The target was a DUF1810 domain-containing protein from Flavobacterium.

Target sequence: MHSNIALEKYLQAQENTYLQALSEIKAGKKQSHWIWFIFPTIASRFAPTEYNIKYALQSKQEAIDYLNHPILGQRLIEVTTELFKSPTTNIQDIFPKPDIKKIKACMTLFYKIAPEIDMFQKVIIKYFLAEFDQTTMQLVDNL

Starting nanobody, numbered sequentially along the chain: DVQLVESGGGLVQPGGSLRLSCAASESIPSINHMAWYRQGPGEQRELVAVINDDGRTGYADSVKGRFTISRDNAKNMVYLLMSNLRPEDTAVYYCNRLDSGPWGQGTQVTVSS

A model of the two together, with the target as the first chain:
């Protein structure tokens, strides 16, 4: 129950924002609004607000499709790599507190579906001292 | 490249203790995060413990409360104190920088029944 149509919303949202998001991460400080579609999370992980619902990945398979997408997957890896490279070890220097929870959830999700891609775990180790988001772990198996 | 040499492994009975050491080849490296990993027979390498440059630590669930990571920056050393060892802790143990670098040979820990 997954299709390229389900992923089009991310491409559309990122069309005007991806380079801005990447630049802000390289500069070490998020300054505009892009967390939901640059670092997507699994459905039901967060409160059912408009953007949390719109940009949630609905299943494990949809997250796999996102990561395998030739544009979206590469962007996720690139932006994650730049986040890892930041000179700070304190993620609160980069993101406001609500966004920090979304980073943890996003990295946990993609590590769980693709543990061979070490950059997701590296972010968890660097900023969260190897503590994964257990709620995301449980949701991925049930959705 | 920084060379990392692991030592201190050996054969130990269940419930025993070992202290692993990791010596860095550079005299004064700027290392934000150091980690211990392990790889058991037929298994993938897994994170065991991490220590950042300000001394905060994190552990895999399987070793929490039994293992302690520490560092001595003046000596360019990282340590893993392993207590209450179990047969499932049998593995080759590696230290590495979080930000990359080649793996060393590791040090074998064998917990025999």
């Amino acid at each position: 129950m997954h299709s390229n149509i389900a992923l089009e919303k991310y491409l559309q949202a990122q069309e005007n924002t991806y380079l801005q998001a990447l630049s802000e991460i390289k500069a070490g400080k998020k300054q505009s609004h892009w967390i939901w579609f640059i670092f997507p999370t699994i459905a039901s992980r967060f409160a059912p607000t408009e953007y949390n619902i719109k940009y949630a990945l609905q299943s494990k398979q949809e997250a796999i499709d996102y990561l395998n997408h030739p544009i979206l997957g590469q962007r996720l890896i690139e932006v994650t790599t730049e986040l890892f490279k930041s000179p700070t070890t304190n993620i609160q220097d980069i993101f406001p507190k609500p966004d920090i929870k979304k980073i943890k959830a996003c990295m946990t999700l993609f590590y769980k579906i693709a543990p061979e891609i070490d950059m997701f775990q590296k972010v968890i180790i660097k900023y969260f001292l190897a503590e994964f988001d257990q709620t995301t772990m449980q949701l991925v198996d049930n959705l | 490249d920084v060379q990392l040499v692991e030592s201190g492994g050996g054969l130990v009975q269940p419930g025993g203790s070992l202290r692993l050491s990791c010596a860095a080849s550079e005299s004064i490296p700027s290392i934000n995060h150091m980690a211990w990993y392990r790889q058991g027979p037929g298994e993938q390498r897994e994170l065991v413990a991490v220590i950042n440059d300000d001394g905060r630590t994190g552990y895999a669930d399987s070793v929490k409360g039994r293992f302690t990571i520490s560092r001595d920056n003046a000596k360019n050393m990282v340590y893993l104190l392993m207590s209450n060892l179990r047969p499932e802790d049998t593995a080759v143990y590696y230290c590495n920088r979080l930000d990359s670098g080649p793996w060393g040979q590791g040090t074998q820990v064998t917990v025999s029944s």

All structures, and every call on whether a change strengthened, weakened or preserved binding, were computed rather than measured.

Step 1 made two changes in the nanobody's CDR2, V50A and R56K. V50 had rested against target I125 and L129, while R56 only grazed target T89 and L129. In silico, the variant's affinity was about level with the starting sequence, which stayed the parent. A50 kept L129 but no longer reached I125, and K56 settled against L129. Elsewhere, binder D61 picked up target Q134 and binder D99 lost target F84, so gains and losses may have cancelled.

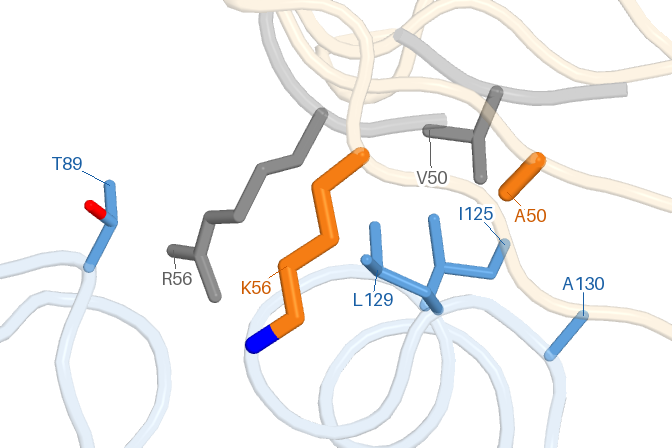
V50A and R56K near target T89, I125, L129 and A130, with old side chains in gray, new ones in orange and target residues in blue. Each close-up shows one of several predicted models, with close polar atoms joined by dashes; the text goes by what most predictions agree on, which may be fewer bonds.

Step 2 tried N52D, also in CDR2, where the asparagine had just brushed target L129. This was probably a much better binder, and it became the parent sequence. D52 brushed L129 just as lightly, so the contacts did not explain the gain. Aspartate is nearly the same shape as asparagine but negatively charged, and it may have altered the loop's conformation or the electrostatics.

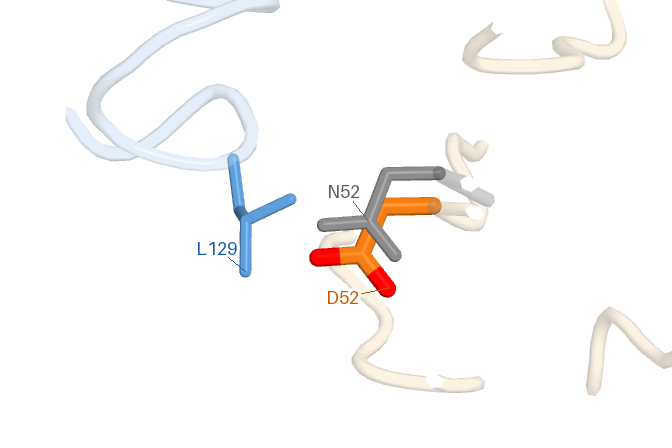
N52D beside target L129.

Step 3 combined V50T with S100N in CDR3. V50 had lain against target I125 and L129, and S100 had hydrogen-bonded to target K122. The predicted affinity came out far behind the parent's, and the pair was dropped. The variant could not be placed reliably on the target. Threonine would put a hydroxyl against two greasy side chains, a plausible cost, but the effect of S100N could not be separated from it.

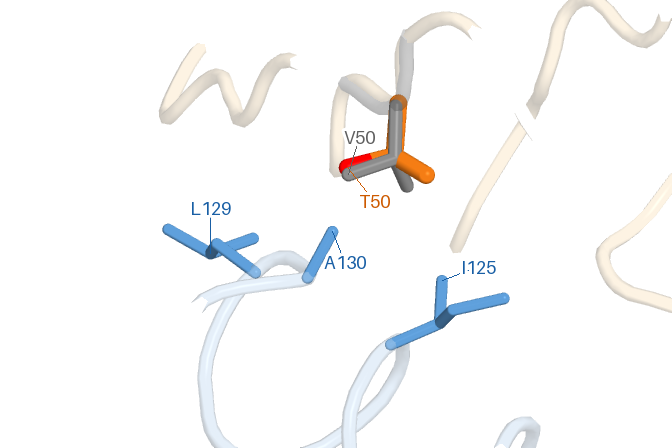
V50T laid onto the earlier design's pose, with target I125, L129 and A130.

Step 4 paired D54Q in CDR2 with S100G. D54 had made no consistent contact with the target, whereas S100 had its hydrogen bond to target K122. Modelled affinity improved, and both changes entered the parent sequence. Q54 hydrogen-bonded to target N90, while G100 made no lasting contact. The longer glutamine presumably reached a partner that aspartate could not, though neither change was tested alone. The bond to K122 was evidently dispensable in this combination.

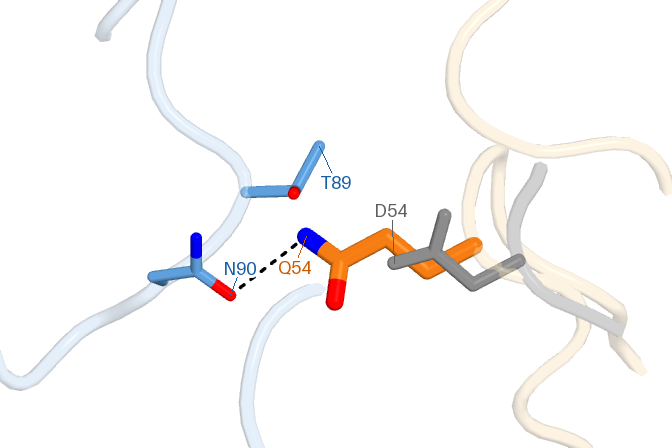
D54Q with target T89 and N90.

Step 5 was L98I in CDR3, where the leucine had nestled against target F84, I125 and K126. The resulting nanobody was predicted to bind about as tightly as the parent, which was kept. I98 touched the same residues. This patch, made of an aromatic ring, an aliphatic side chain and presumably the hydrocarbon stem of a lysine, seemed to accept either branching pattern at the same size.

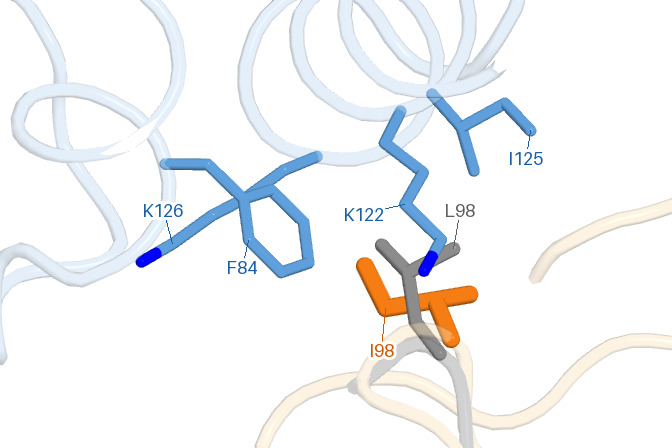
L98I among target F84, K122, I125 and K126.

Step 6 brought together N32L in CDR1 and D99E in CDR3. N32 had sat against target T89, and D99 against target F84. The pair was likely detrimental to binding and was not carried forward. L32 left T89 and only skimmed target P87, while E99 stayed on F84. The lost T89 contact was the more obvious suspect, although this step alone could not assign blame.

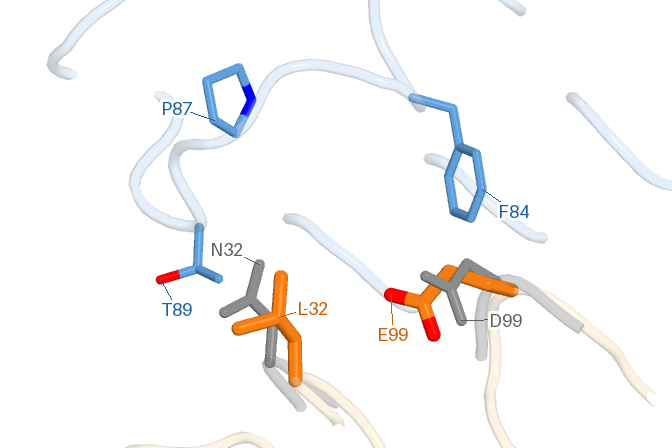
D99E and N32L with target F84, P87 and T89.

Step 7 took N32L by itself, again replacing the asparagine that leaned on target T89. In silico, affinity fell far below that of the parent sequence, which was retained. L32 found no stable contact with the target. Leucine therefore appeared to be a poor substitute for a small polar residue beside this loop. Since the loss had been milder in step 6, D99E may have cushioned it there.

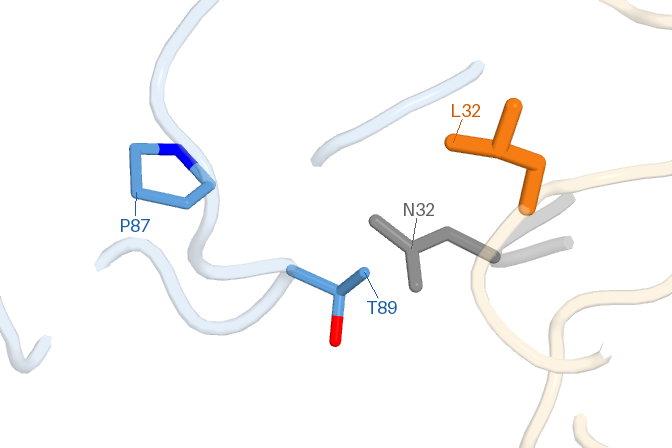
N32L near target P87 and T89.

Step 8 changed Y59K in CDR2 along with L98W. Y59 had lightly touched target L129 and A130, and L98 had occupied the patch of target F84, I125 and K126. This was probably a much worse binder, and the parent stood. No dependable binding pose emerged. Tryptophan may have been too bulky for the patch, or losing the tyrosine ring may have unsettled the nanobody's binding face.

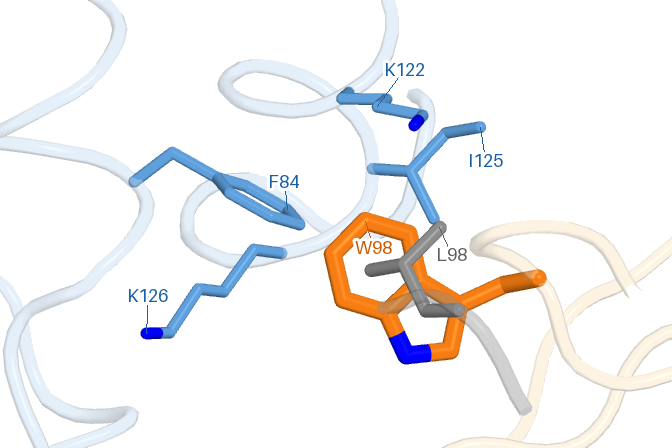
L98W with target F84, K122, I125 and K126.

Step 9 tried Y59A with D99L. The tyrosine had sat at the fringe of target L129 and A130, and the aspartate had rested on target F84. Set against the parent, the computed affinity came out far behind, so neither change was kept. A59 and L99 touched the same residues as before, leaving the drop unexplained by contacts. The tyrosine might have had a structural role, or the negative charge at 99 might have suited a target helix that carries K122 and K126.

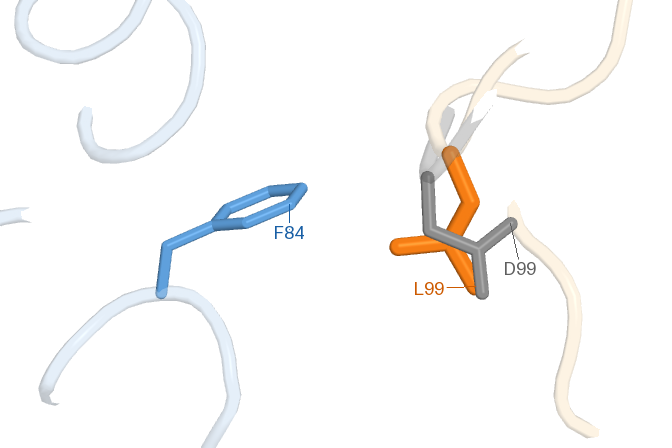
D99L beside target F84.

Step 10 joined V50I to D99G. V50 had contacted target I125 and L129, and D99 had contacted target F84. Predicted affinity was greatly diminished, and the parent sequence stayed as it was. The modelling did not settle on a convincing complex. An extra carbon at 50 could have crowded the interface, while glycine at 99 removed the side chain that met F84 and may have loosened CDR3.

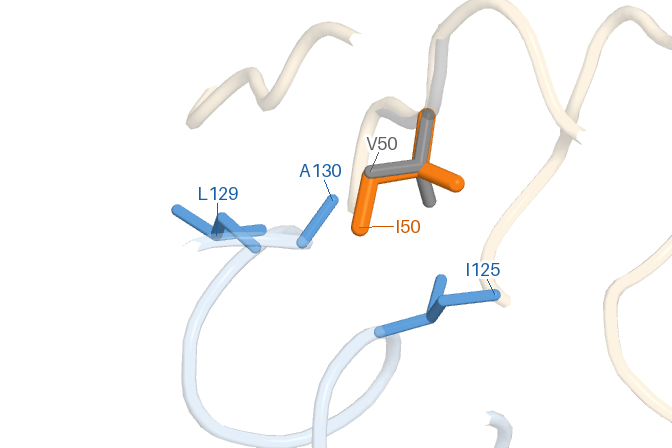
V50I laid onto the earlier design's pose, with target I125, L129 and A130.

Step 11 tested N32G and L98M, replacing the residue against target T89 and the one against target F84, I125 and K126. The result was expected to bind far more loosely than the parent and was set aside. Its position on the target was uncertain. Glycine gave up the side chain at a position already shown to be sensitive, and flexible methionine may have fitted less snugly than leucine. Either could have been responsible.

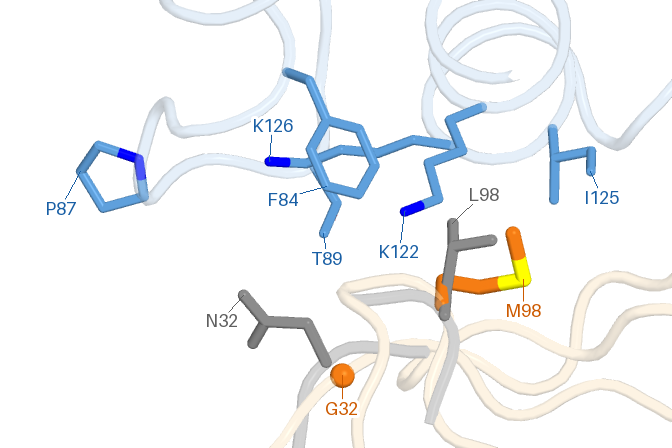
L98M and N32G with target F84, P87, T89, K122, I125 and K126.

Step 12 combined D53S in CDR2 with L98V. D53 had made glancing contact with target T89, and L98 had spanned target F84, I125 and K126. The pair was likely very harmful to binding, so it was discarded. S53 still grazed T89, and V98 held F84 and I125 but fell short of K126. Valine may have been too small for the patch, though the loss of charge at 53 could also have mattered.

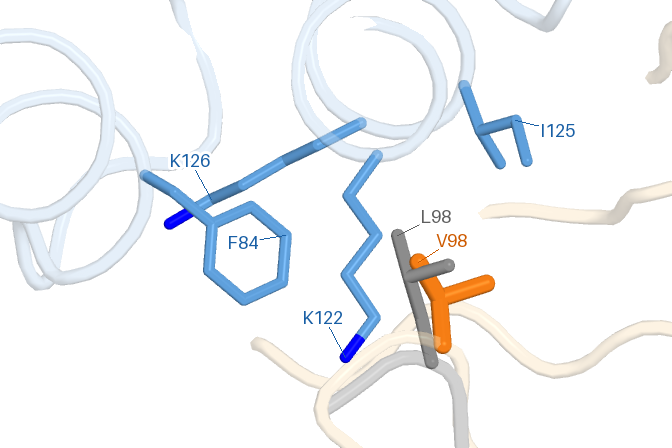
L98V among target F84, K122, I125 and K126.

Step 13 made L98Y and D99E, neighbours in CDR3. Both old residues had touched target F84, with L98 also reaching target I125 and K126. In silico, affinity declined sharply, and the parent was unchanged. There was no trustworthy pose to inspect. Because D99E had seemed to soften a loss earlier, the large tyrosine ring was the likelier problem, in keeping with the tryptophan variant.

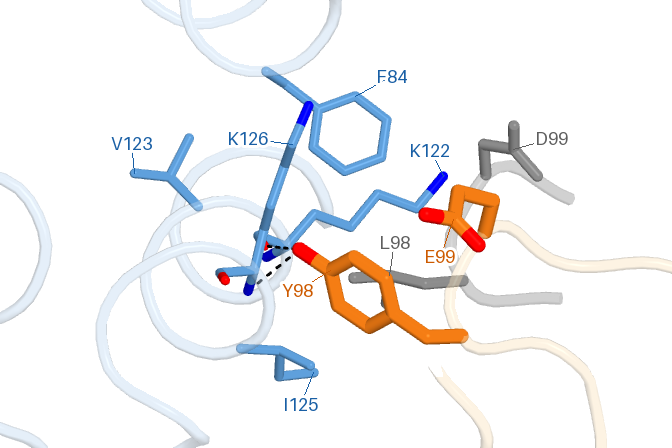
L98Y and D99E with target F84, K122, V123, I125 and K126.

Step 14 paired H33V in CDR1 with D99E. H33 had pressed against target T89 and K126 and hydrogen-bonded to the K126 backbone, while D99 had lain on target F84. This was probably a better binder, and it became the new parent sequence. V33 lost the hydrogen bond and only brushed T89 and K126, and E99 remained on F84. Meanwhile, binder D53 and Q54 gained hydrogen bonds to target T89. The smaller valine may have let CDR2 settle onto that loop, but the credit could not be divided between the changes.

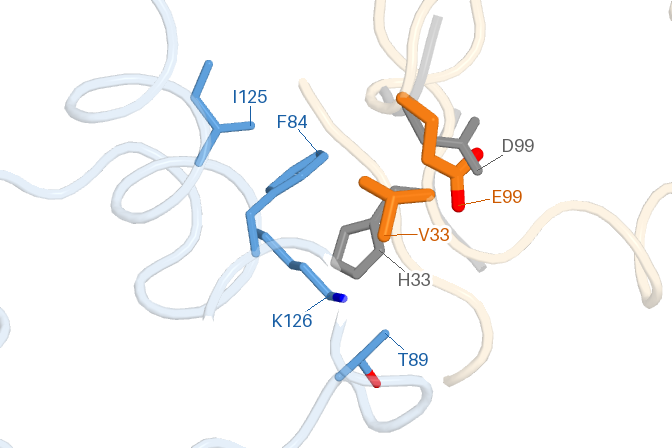
H33V and D99E with target F84, T89, I125 and K126.

Step 15 changed the CDR2 neighbours G58R and Y59N. G58 had skimmed target L129, and Y59 had skimmed target L129 and A130. The predicted affinity came out far behind the parent's, and the pair was rejected. R58 lay against target L129 and E131, forming a salt bridge with the latter, while N59 lost steady contact. Binder V33 also closed in on target K126, and binder D52 on L129. The added contacts did not explain the loss, which may have come from replacing a flexible glycine or, again, removing the tyrosine.

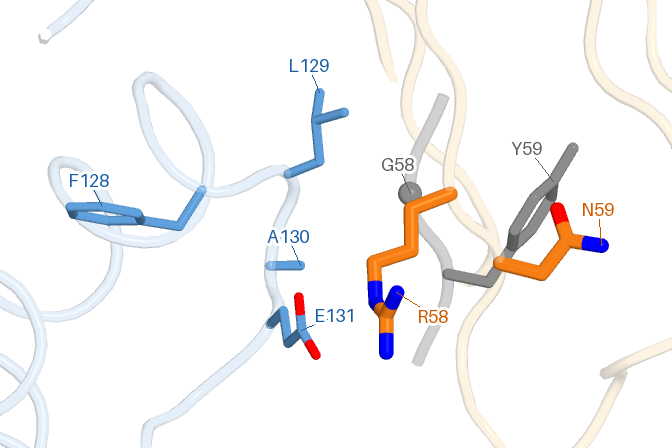
G58R and Y59N with target F128, L129, A130 and E131.

Step 16 tried R56I and E99W. By now R56 was hydrogen-bonding to target T89, including its backbone, and to N90, while also lying against L129. E99 rested on target F84. Modelled affinity was much reduced, and the parent sequence was kept. No reliable complex was obtained. An isoleucine side chain cannot make arginine's hydrogen bonds, and tryptophan replaced an acid with a bulky ring, so both changes could have contributed.

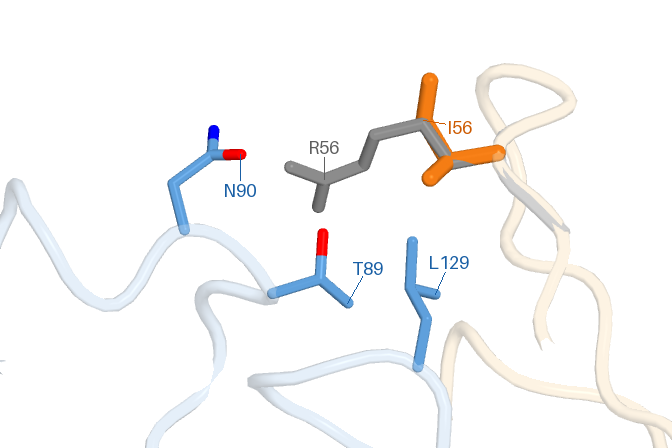
R56I laid onto the earlier design's pose, with target T89, N90 and L129.

The best design was the one from step 14, carrying H33V, N52D, D54Q, D99E and S100G. It was predicted to bind far better than the starting nanobody, and its interface was modelled with confidence.

Final sequence: DVQLVESGGGLVQPGGSLRLSCAASESIPSINVMAWYRQGPGEQRELVAVIDDQGRTGYADSVKGRFTISRDNAKNMVYLLMSNLRPEDTAVYYCNRLEGGPWGQGTQVTVSS

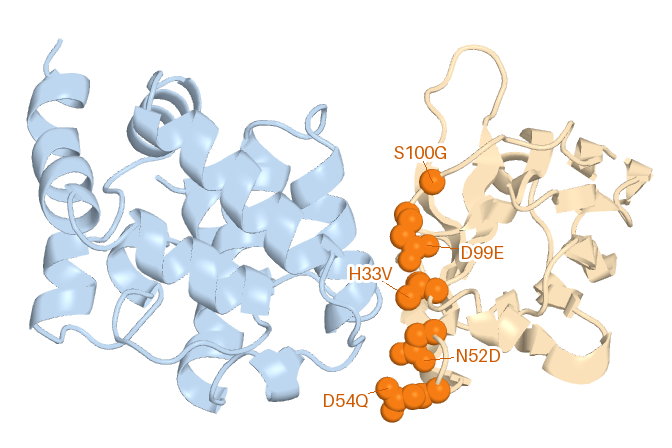
The whole final complex, with the target in pale blue, the binder in pale orange and the side chains that differ from the start as orange spheres.

For this target, the predictions favored compact hydrophobic side chains on the helical patch and polar ones on the adjacent loop. On the patch, binder L98 covered target F84, I125 and K126, and isoleucine served about as well. Framework L47 met I125, V50 bridged I125 and L129, and E99 lay on F84, at a position where every non-acidic replacement belonged to a losing pair. On the loop, target T89 and N90 took hydrogen bonds from binder D53, Q54 and R56, with the arginine also covering L129. Aspartate at 52 gave a large predicted gain on its own despite hardly touching the target, and valine at 33 and glycine at 100 were each part of an improving pair.

The clearest change to avoid was leucine in place of binder N32. The predictions also disfavored variants that put an aromatic, methionine or valine at 98, put threonine or isoleucine at 50, replaced Y59, or made 56 hydrophobic. Those all came with a second change, so they were warnings rather than isolated effects.